The target is a bacterial acyl-CoA thioesterase.

Target sequence: MACLSMIGVARMGVRVGDINYGGHMGNDKALLAFHDARLAYLEALGFSEGDIGGAGIIMRDAYVLFHREVWRRDVLVVDVGIEDVRNSSFTMTYTVRRESDDEVVFTGRTVLVAFDYGSRRPVRVPEVFREKIGA

Starting minibinder: QDDNWLEFRGIPVVEAPLGEDPDELVRLGGQGLKDPRDRRRLRRQVAAAQRAIAGGAPSVPMTLSPTVSAEMTRLSAGTIELRVTITFPPRPLR

Modelled complex:
């Protein structure tokens, strides 16, 4: 079984407002970085959050692990992978590295559920999406 | 064939068992390749790379064209990574 990931799918600059008092990326800003990278991954395959082959996706949960502090003007690069593809859900993984030294500054995971907004029910992850990612 | 490149914003990377069907590796890793000659070159070189890694090579670089390269790398005893790099304009800062 093969699985498609993407290195450097999103890239962002760190501004002072992105940093929390402890010197790490703010919790909400980390989730925004993951969201932007997820959109970029989906768009690269011809999908959107509203349409991964006839279904949308919703986020069930998210997990963030902070490894290193970030600094103003750091440039961060996001790698995205997919794992644990189930009938109606899959996990996206995020590795965020500082471009200047290639150090991992934070990582995360989001569990996403294929969802039909019309019926408001989980549905099977569409076959065309599975084919594009190798699942 | 025209140059309607599929614009990937990242470098596609396929993680797979060492014995994975080379056609599946090419299908996933080569999604951005529009030129069938590049896909054929990738297919040929992927199969050879799988054999070389099975024989002990830690990685196998591949040159497909002036703008397309690939590299297969052993991740573990039974798992490989295929990376396919296509030259694109720089990504916007976000």
């Amino acid at each position: 079984m093969a699985c498609l990931s993407m290195i450097g799918v999103a890239r962002m600059g760190v501004r002072v407002g992105d940093i929390n008092y402890g010197g790490h990326m703010g919790n909400d800003k980390a989730l925004l970085a993951f969201h932007d990278a997820r959109l970029a991954y989906l768009e690269a395959l011809g999908f959107s959050e509203g349409d991964i082959g006839g279904a949308g996706i919703i986020m069930r949960d998210a997990y963030v692990l902070f490894h290193r502090e970030v600094w103003r003007r750091d440039v961060l690069v996001v790698d995205v992978g997919i794992e644990d593809v189930r009938n109606s859900s899959f996990t996206m993984t995020y590795t965020v590295r500082r471009e200047s030294d290639d150090e991992v500054v934070f990582t995360g995971r989001t569990v996403l559920v294929a969802f039909d907004y019309g019926s408001r029910r989980p549905v099977r992850v569409p076959e065309v999406f599975r084919e594009k990612i190798g699942a | 064939q025209d140059d309607n490149w599929l614009e990937f914003r990242g470098i596609p990377v396929v993680e797979a068992p060492l014995g994975e069907d080379p056609d599946e590796l090419v299908r996933l890793g080569g999604q951005g390749l529009k030129d069938p000659r590049d896909r054929r070159r990738l297919r040929r070189q992927v199969a050879a790379a799988q054999r070389a890694i099975a024989g002990g090579a830690p990685s196998v670089p591949m040159t497909l064209s002036p703008t397309v390269s690939a590299e297969m790398t052993r991740l573990s005893a039974g798992t490989i990574e295929l990376r396919v790099t296509i030259t694109f304009p720089p990504r916007p800062l976000r």

All structures and binding outcomes here are computed predictions, and none comes from an assay.

## Round 1: L28→W

Binder L28, in the first helix, rests against target A2, I133 and G134. Introduced into this binder, L28→W is a large setback for predicted binding. No reliable bound arrangement emerges, possibly because the indole is too big for the space leucine occupies. The starting design remains the incumbent, the best so far and the base for the next substitution.

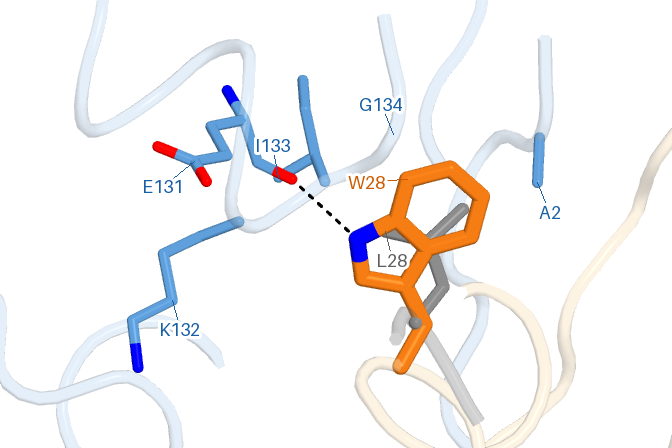
L28→W, with the old side chain gray, the new one orange, and target A2 and E131 to G134 blue. Throughout, dashed lines are the polar contacts of just the one model drawn; the discussion ignores those that don't recur across predictions.

## Round 2: R91→Q

Binder R91 sits in a loop and only grazes target R11. Set against the incumbent, the R91→Q variant shows far superior predicted binding. Q91 has no persistent contact itself, but the binder shifts, bringing its W5 against target R11, M12 and G13 while giving up contacts with target M6, E131 and G134. Removing a positive charge near target R11 may permit this seating. The variant becomes the incumbent.

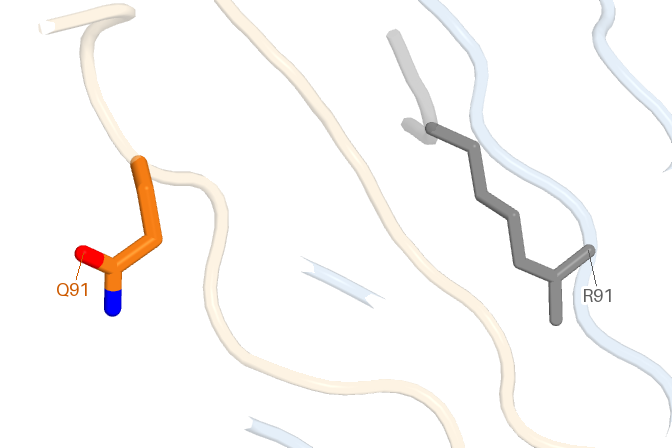
R91→Q, with the earlier binder overlaid on the variant's pose.

## Round 3: E15→P

Binder E15, in the first strand, shares a backbone hydrogen bond with target C3. When E15→P is introduced, the modelled complex is far weaker, with no dependable placement. Proline lacks an amide hydrogen and restricts the backbone, so it probably disrupts strand pairing. E15 stays.

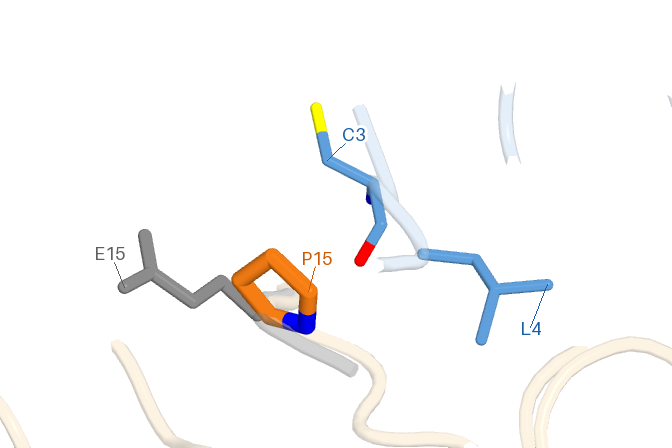
E15→P overlaid on the earlier pose, beside target C3 and L4.

## Round 4: E7→W

Binder E7, in the same strand, holds target R11 through both a backbone hydrogen bond and a salt bridge. What E7→W does, basically, is sharply reduce predicted binding. W7 merely brushes target E43, and in the shifted pose binder W5 leaves target G13 and V75. The charge pair, which tryptophan cannot supply, probably helps position this end of the strand. E7 is kept.

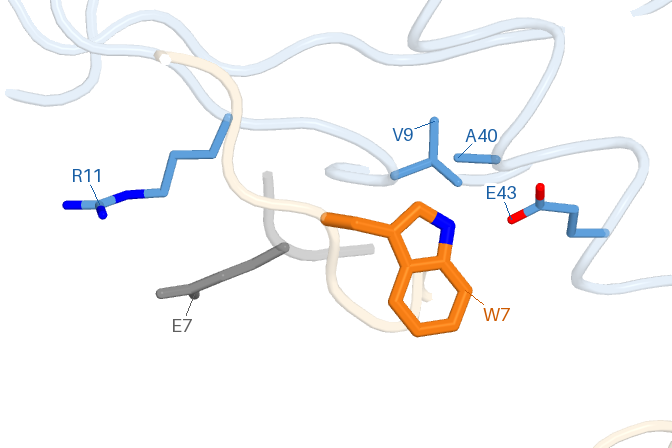
E7→W with target V9, R11, A40 and E43.

## Round 5: I11→L

First-strand binder residue I11 pairs its backbone with target I7 and also packs against it. With I11→L, the binder's computed affinity falls steeply. The hydrogen bond survives, but the packing goes, as does binder Q31's contact with target K132. Isoleucine's beta branching likely suits both the strand and this neighbor better, so I11 remains.

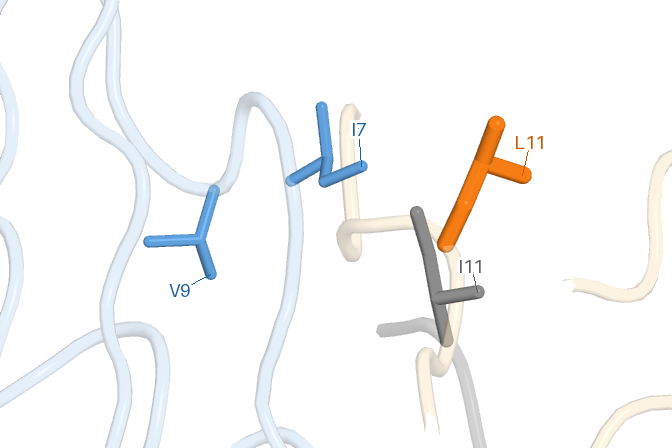
I11→L beside target I7 and V9.

## Round 6: V13→L

Further along the strand, binder V13 bonds to the backbone of target S5 and leans on target I7. V13→L is predicted to make a much looser binder than the incumbent. The variant has no convincing docked position. As in round 5, leucine may be a poor stand-in for a beta-branched residue. Valine stays.

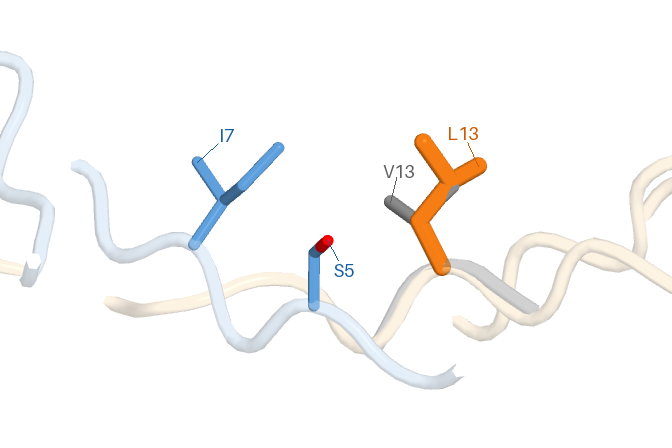
V13→L overlaid on the earlier pose, with target S5 and I7.

## Round 7: L93→K

Binder L93, in the C-terminal loop, lies against target R15 and D36. In this binder, L93→K is a major setback for modelled binding. K93 finds no lasting partner, the pose moves, and binder W5 and L6 lose contacts. Lysine might seem a match for target D36, but nonpolar packing probably matters more, and target R15 could repel it. L93 is retained.

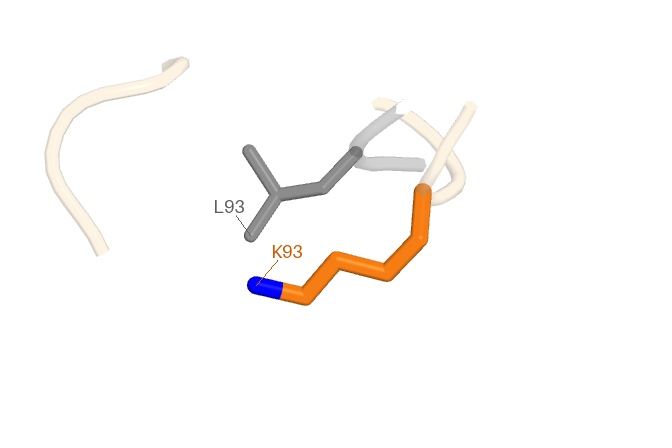
L93→K, with the earlier binder superimposed on the variant's pose.

## Round 8: F88→W

Binder F88, in the fourth strand, touches target A44. Compared with the incumbent, the F88→W variant is far inferior in predicted binding. W88 makes no consistent contact, and binder L93 comes off target R15. The larger ring system may not fit where phenylalanine does, and the substitution is dropped.

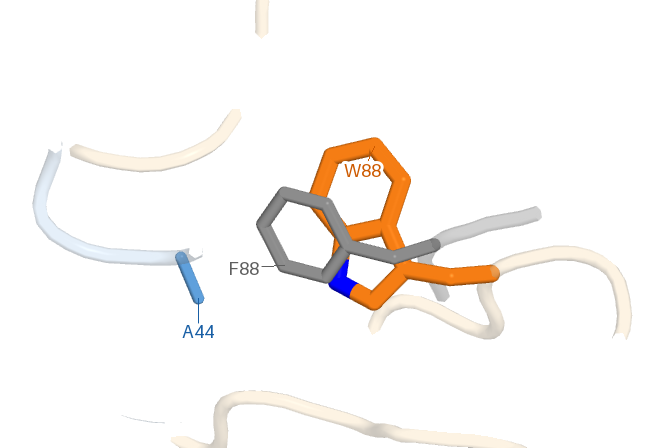
F88→W next to target A44.

## Round 9: E20→Y

Binder loop residue E20 has only glancing contact with target A2. With E20→Y in place, the computed complex is much weaker. Y20 does settle against target M1 and A2, but the binder shifts and its W5 loses target R11, M12 and G13. That loss may outweigh the local gain, though the contacts don't explain the shift. E20 stays.

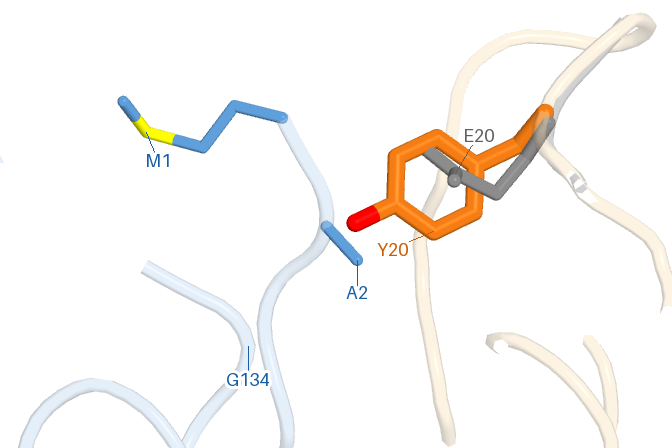
E20→Y with target M1, A2 and G134, the earlier binder overlaid on the variant's pose.

## Round 10: F88→R

Binder F88 offers target A44 a nonpolar ring. Basically, F88→R cuts predicted binding heavily. Yet R88 still touches A44, binder L6 gains target M12, and binder Q31 gains hydrogen bonds to the backbone of target E131 and K132. These contacts don't account for the result, although placing a charge against a nonpolar surface could be costly. The incumbent stands.

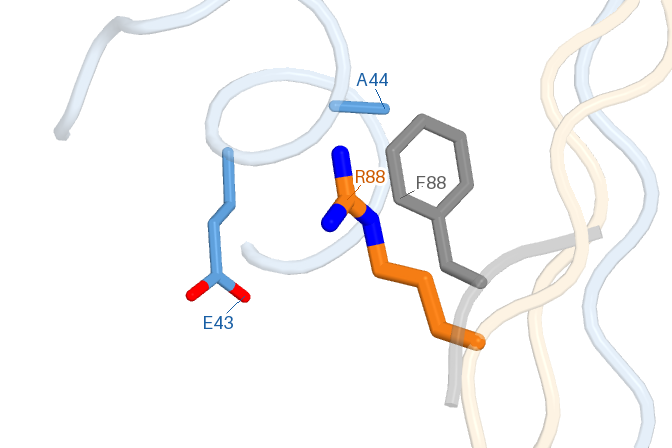
F88→R with target E43 and A44.

## Round 11: R27→P

Binder R27, in the first helix, has no stable target contact in the incumbent. Once the binder carries R27→P, its expected affinity drops a long way. No trustworthy pose is found. Proline probably distorts the helix, which also carries the target-facing L28. R27 is kept.

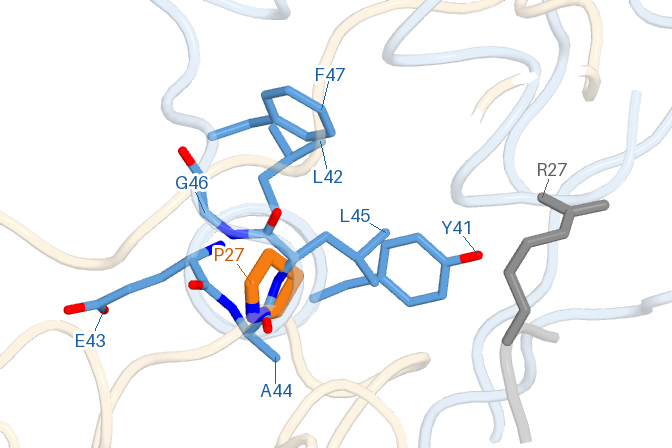
R27→P overlaid on the earlier pose, with target Y41 to F47 drawn.

## Round 12: W5→L

Binder W5, early in the first strand, covers target R11, M12, G13 and V75. Relative to the incumbent, W5→L gives a far looser binder in the predictions. L5 holds no regular contact, the pose slides, and binder E7 loses its backbone bond to target R11. Leucine seems too small to span the patch the indole covers. Tryptophan stays.

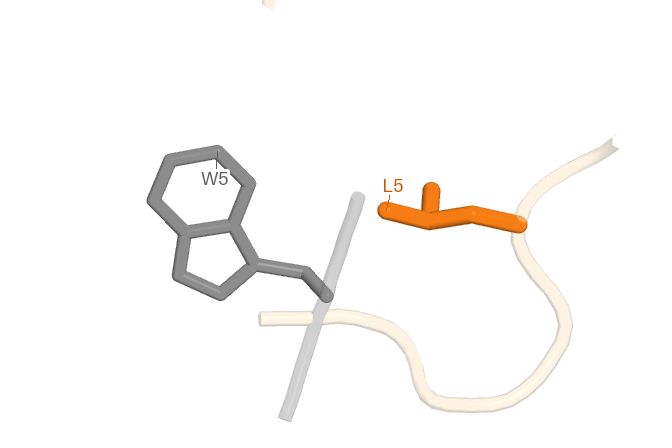
W5→L, with the earlier binder placed on the variant's pose.

## Round 13: G10→L

Binder G10, midway along the first strand, scarcely reaches target I7. Introduced here, G10→L is an improvement for predicted binding. L10 nestles against target M6, Y41, A44 and L45, apparently filling a hydrophobic site that glycine leaves empty. The new incumbent carries both R91→Q and G10→L.

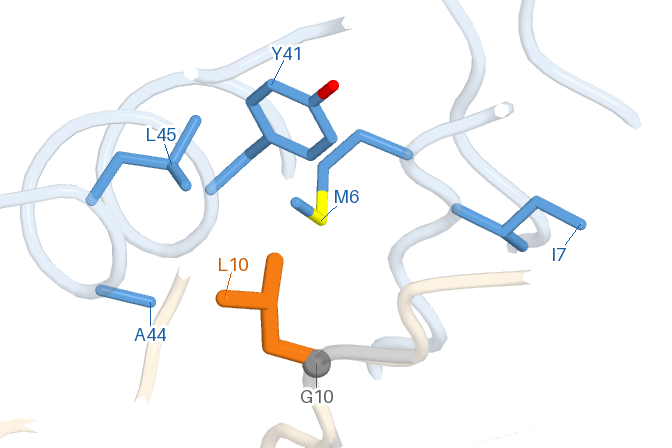
G10→L among target M6, I7, Y41, A44 and L45.

## Round 14: D3→Y

Binder D3, in the N-terminal loop, contacts target V14 and R15 and hydrogen bonds to the backbone of target V16. Against the incumbent, the D3→Y variant's computed binding is far inferior. Y3 has no sustained contact, and the binder adopts a different pose. A bulky ring probably cannot reproduce the short carboxylate's bond. D3 remains.

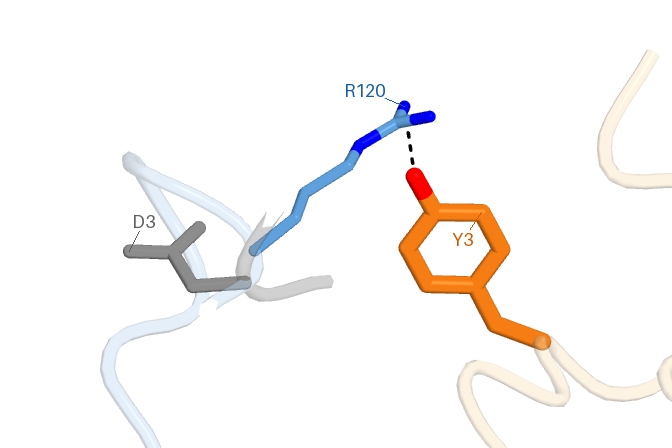
D3→Y with target R120, the earlier binder overlaid on the variant's pose.

## Round 15: F88→L

Binder F88 still rests on target A44. When F88→L is introduced, the modelled complex is about as tight as before. L88 keeps that contact, and binder R94 now meets target R15, adding packing but bringing like charges together. Given the tryptophan and arginine results, a moderately sized nonpolar residue appears to suit position 88. The incumbent keeps F88.

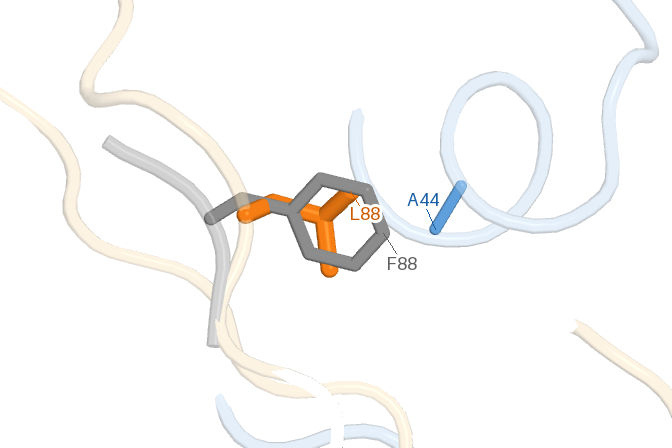
F88→L beside target A44.

## Round 16: L6→K

Binder L6, in the first strand, sits against target A10 and D36. What L6→K does is greatly reduce expected binding. The variant has no well-defined pose. As at binder position 93, a nearby aspartate apparently cannot compensate for trading leucine's packing for a charge. L6 stays.

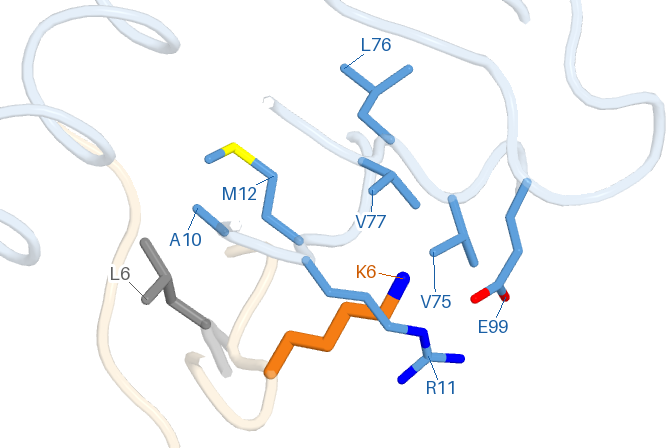
L6→K overlaid on the earlier pose, with target A10 to M12, V75 to V77 and E99.

## Round 17: E20→F

In this incumbent, binder E20 lies against target A2. With E20→F, the binder's predicted affinity holds roughly steady. F20 touches target M1 and A2 while binder L28 loses A2, perhaps an even trade. Tyrosine makes the same local contacts and fares much worse, but that variant lacks G10→L, so the hydroxyl alone can't be blamed. E20 is retained.

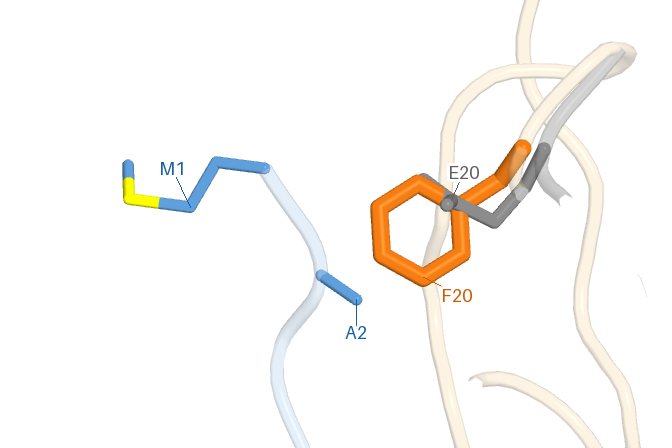
E20→F with target M1 and A2.

## Round 18: E20→K

This substitution reverses the charge of binder E20, beside target A2. E20→K is expected to make the binder far looser than the incumbent. No credible pose results. Repulsion from the target's nearby amino terminus is conceivable, but there are no contacts to confirm it. The incumbent is unchanged.

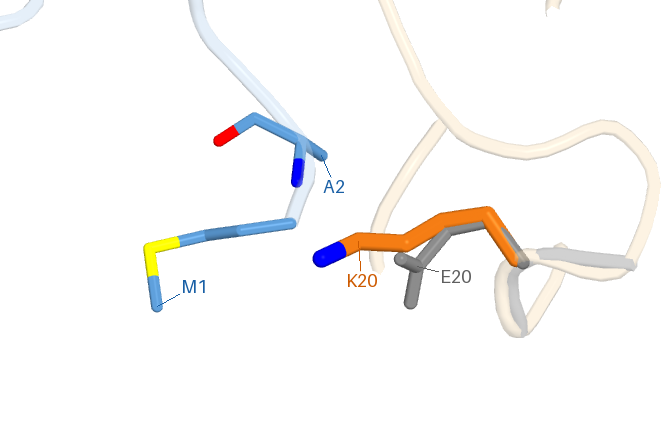
E20→K overlaid on the earlier pose, beside target M1 and A2.

## The final design and what the target favors

The best design combines R91→Q and G10→L, and its predicted binding is far better than the starting design's, with a confidently modelled interface.

Final sequence: QDDNWLEFRLIPVVEAPLGEDPDELVRLGGQGLKDPRDRRRLRRQVAAAQRAIAGGAPSVPMTLSPTVSAEMTRLSAGTIELRVTITFPPQPLR

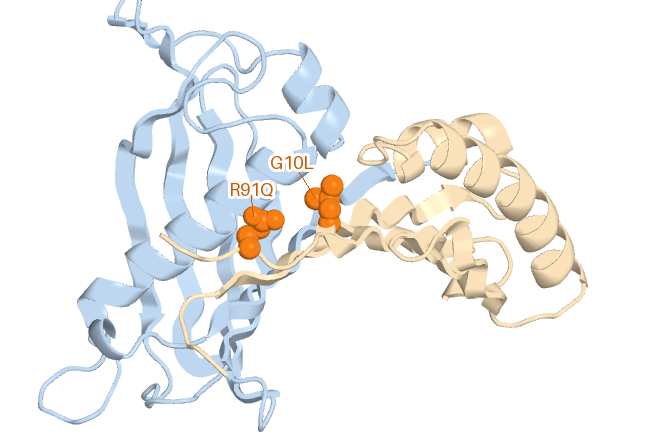
The final complex, with the target pale blue, the binder pale orange and the substituted side chains as orange spheres.

The predictions favor a binder whose first strand pairs with the target's N-terminal strand. Binder E7, R9, I11, V13 and E15 make backbone hydrogen bonds to target R11, V9, I7, S5 and C3, respectively. Along that binder strand, they favor a broad aromatic at 5, leucine at 6, an acid at 7 for target R11, and beta-branched residues at 11 and 13. Binder F8 and L10 supply hydrophobic packing around target Y41 and A44.

Elsewhere on the binder, the predictions prefer aspartate at 3, leucine at 28 and 93, phenylalanine or leucine at 88, and neutral glutamine over arginine at 91. Position 20 accepts glutamate or phenylalanine. They disfavor proline in the pairing strand or first helix, tryptophan at 7, 28 or 88, and positive charge at 6, 20, 88 or 93. Extra contacts are also a poor bargain in these models when they come with a shift that pulls binder W5 off its patch.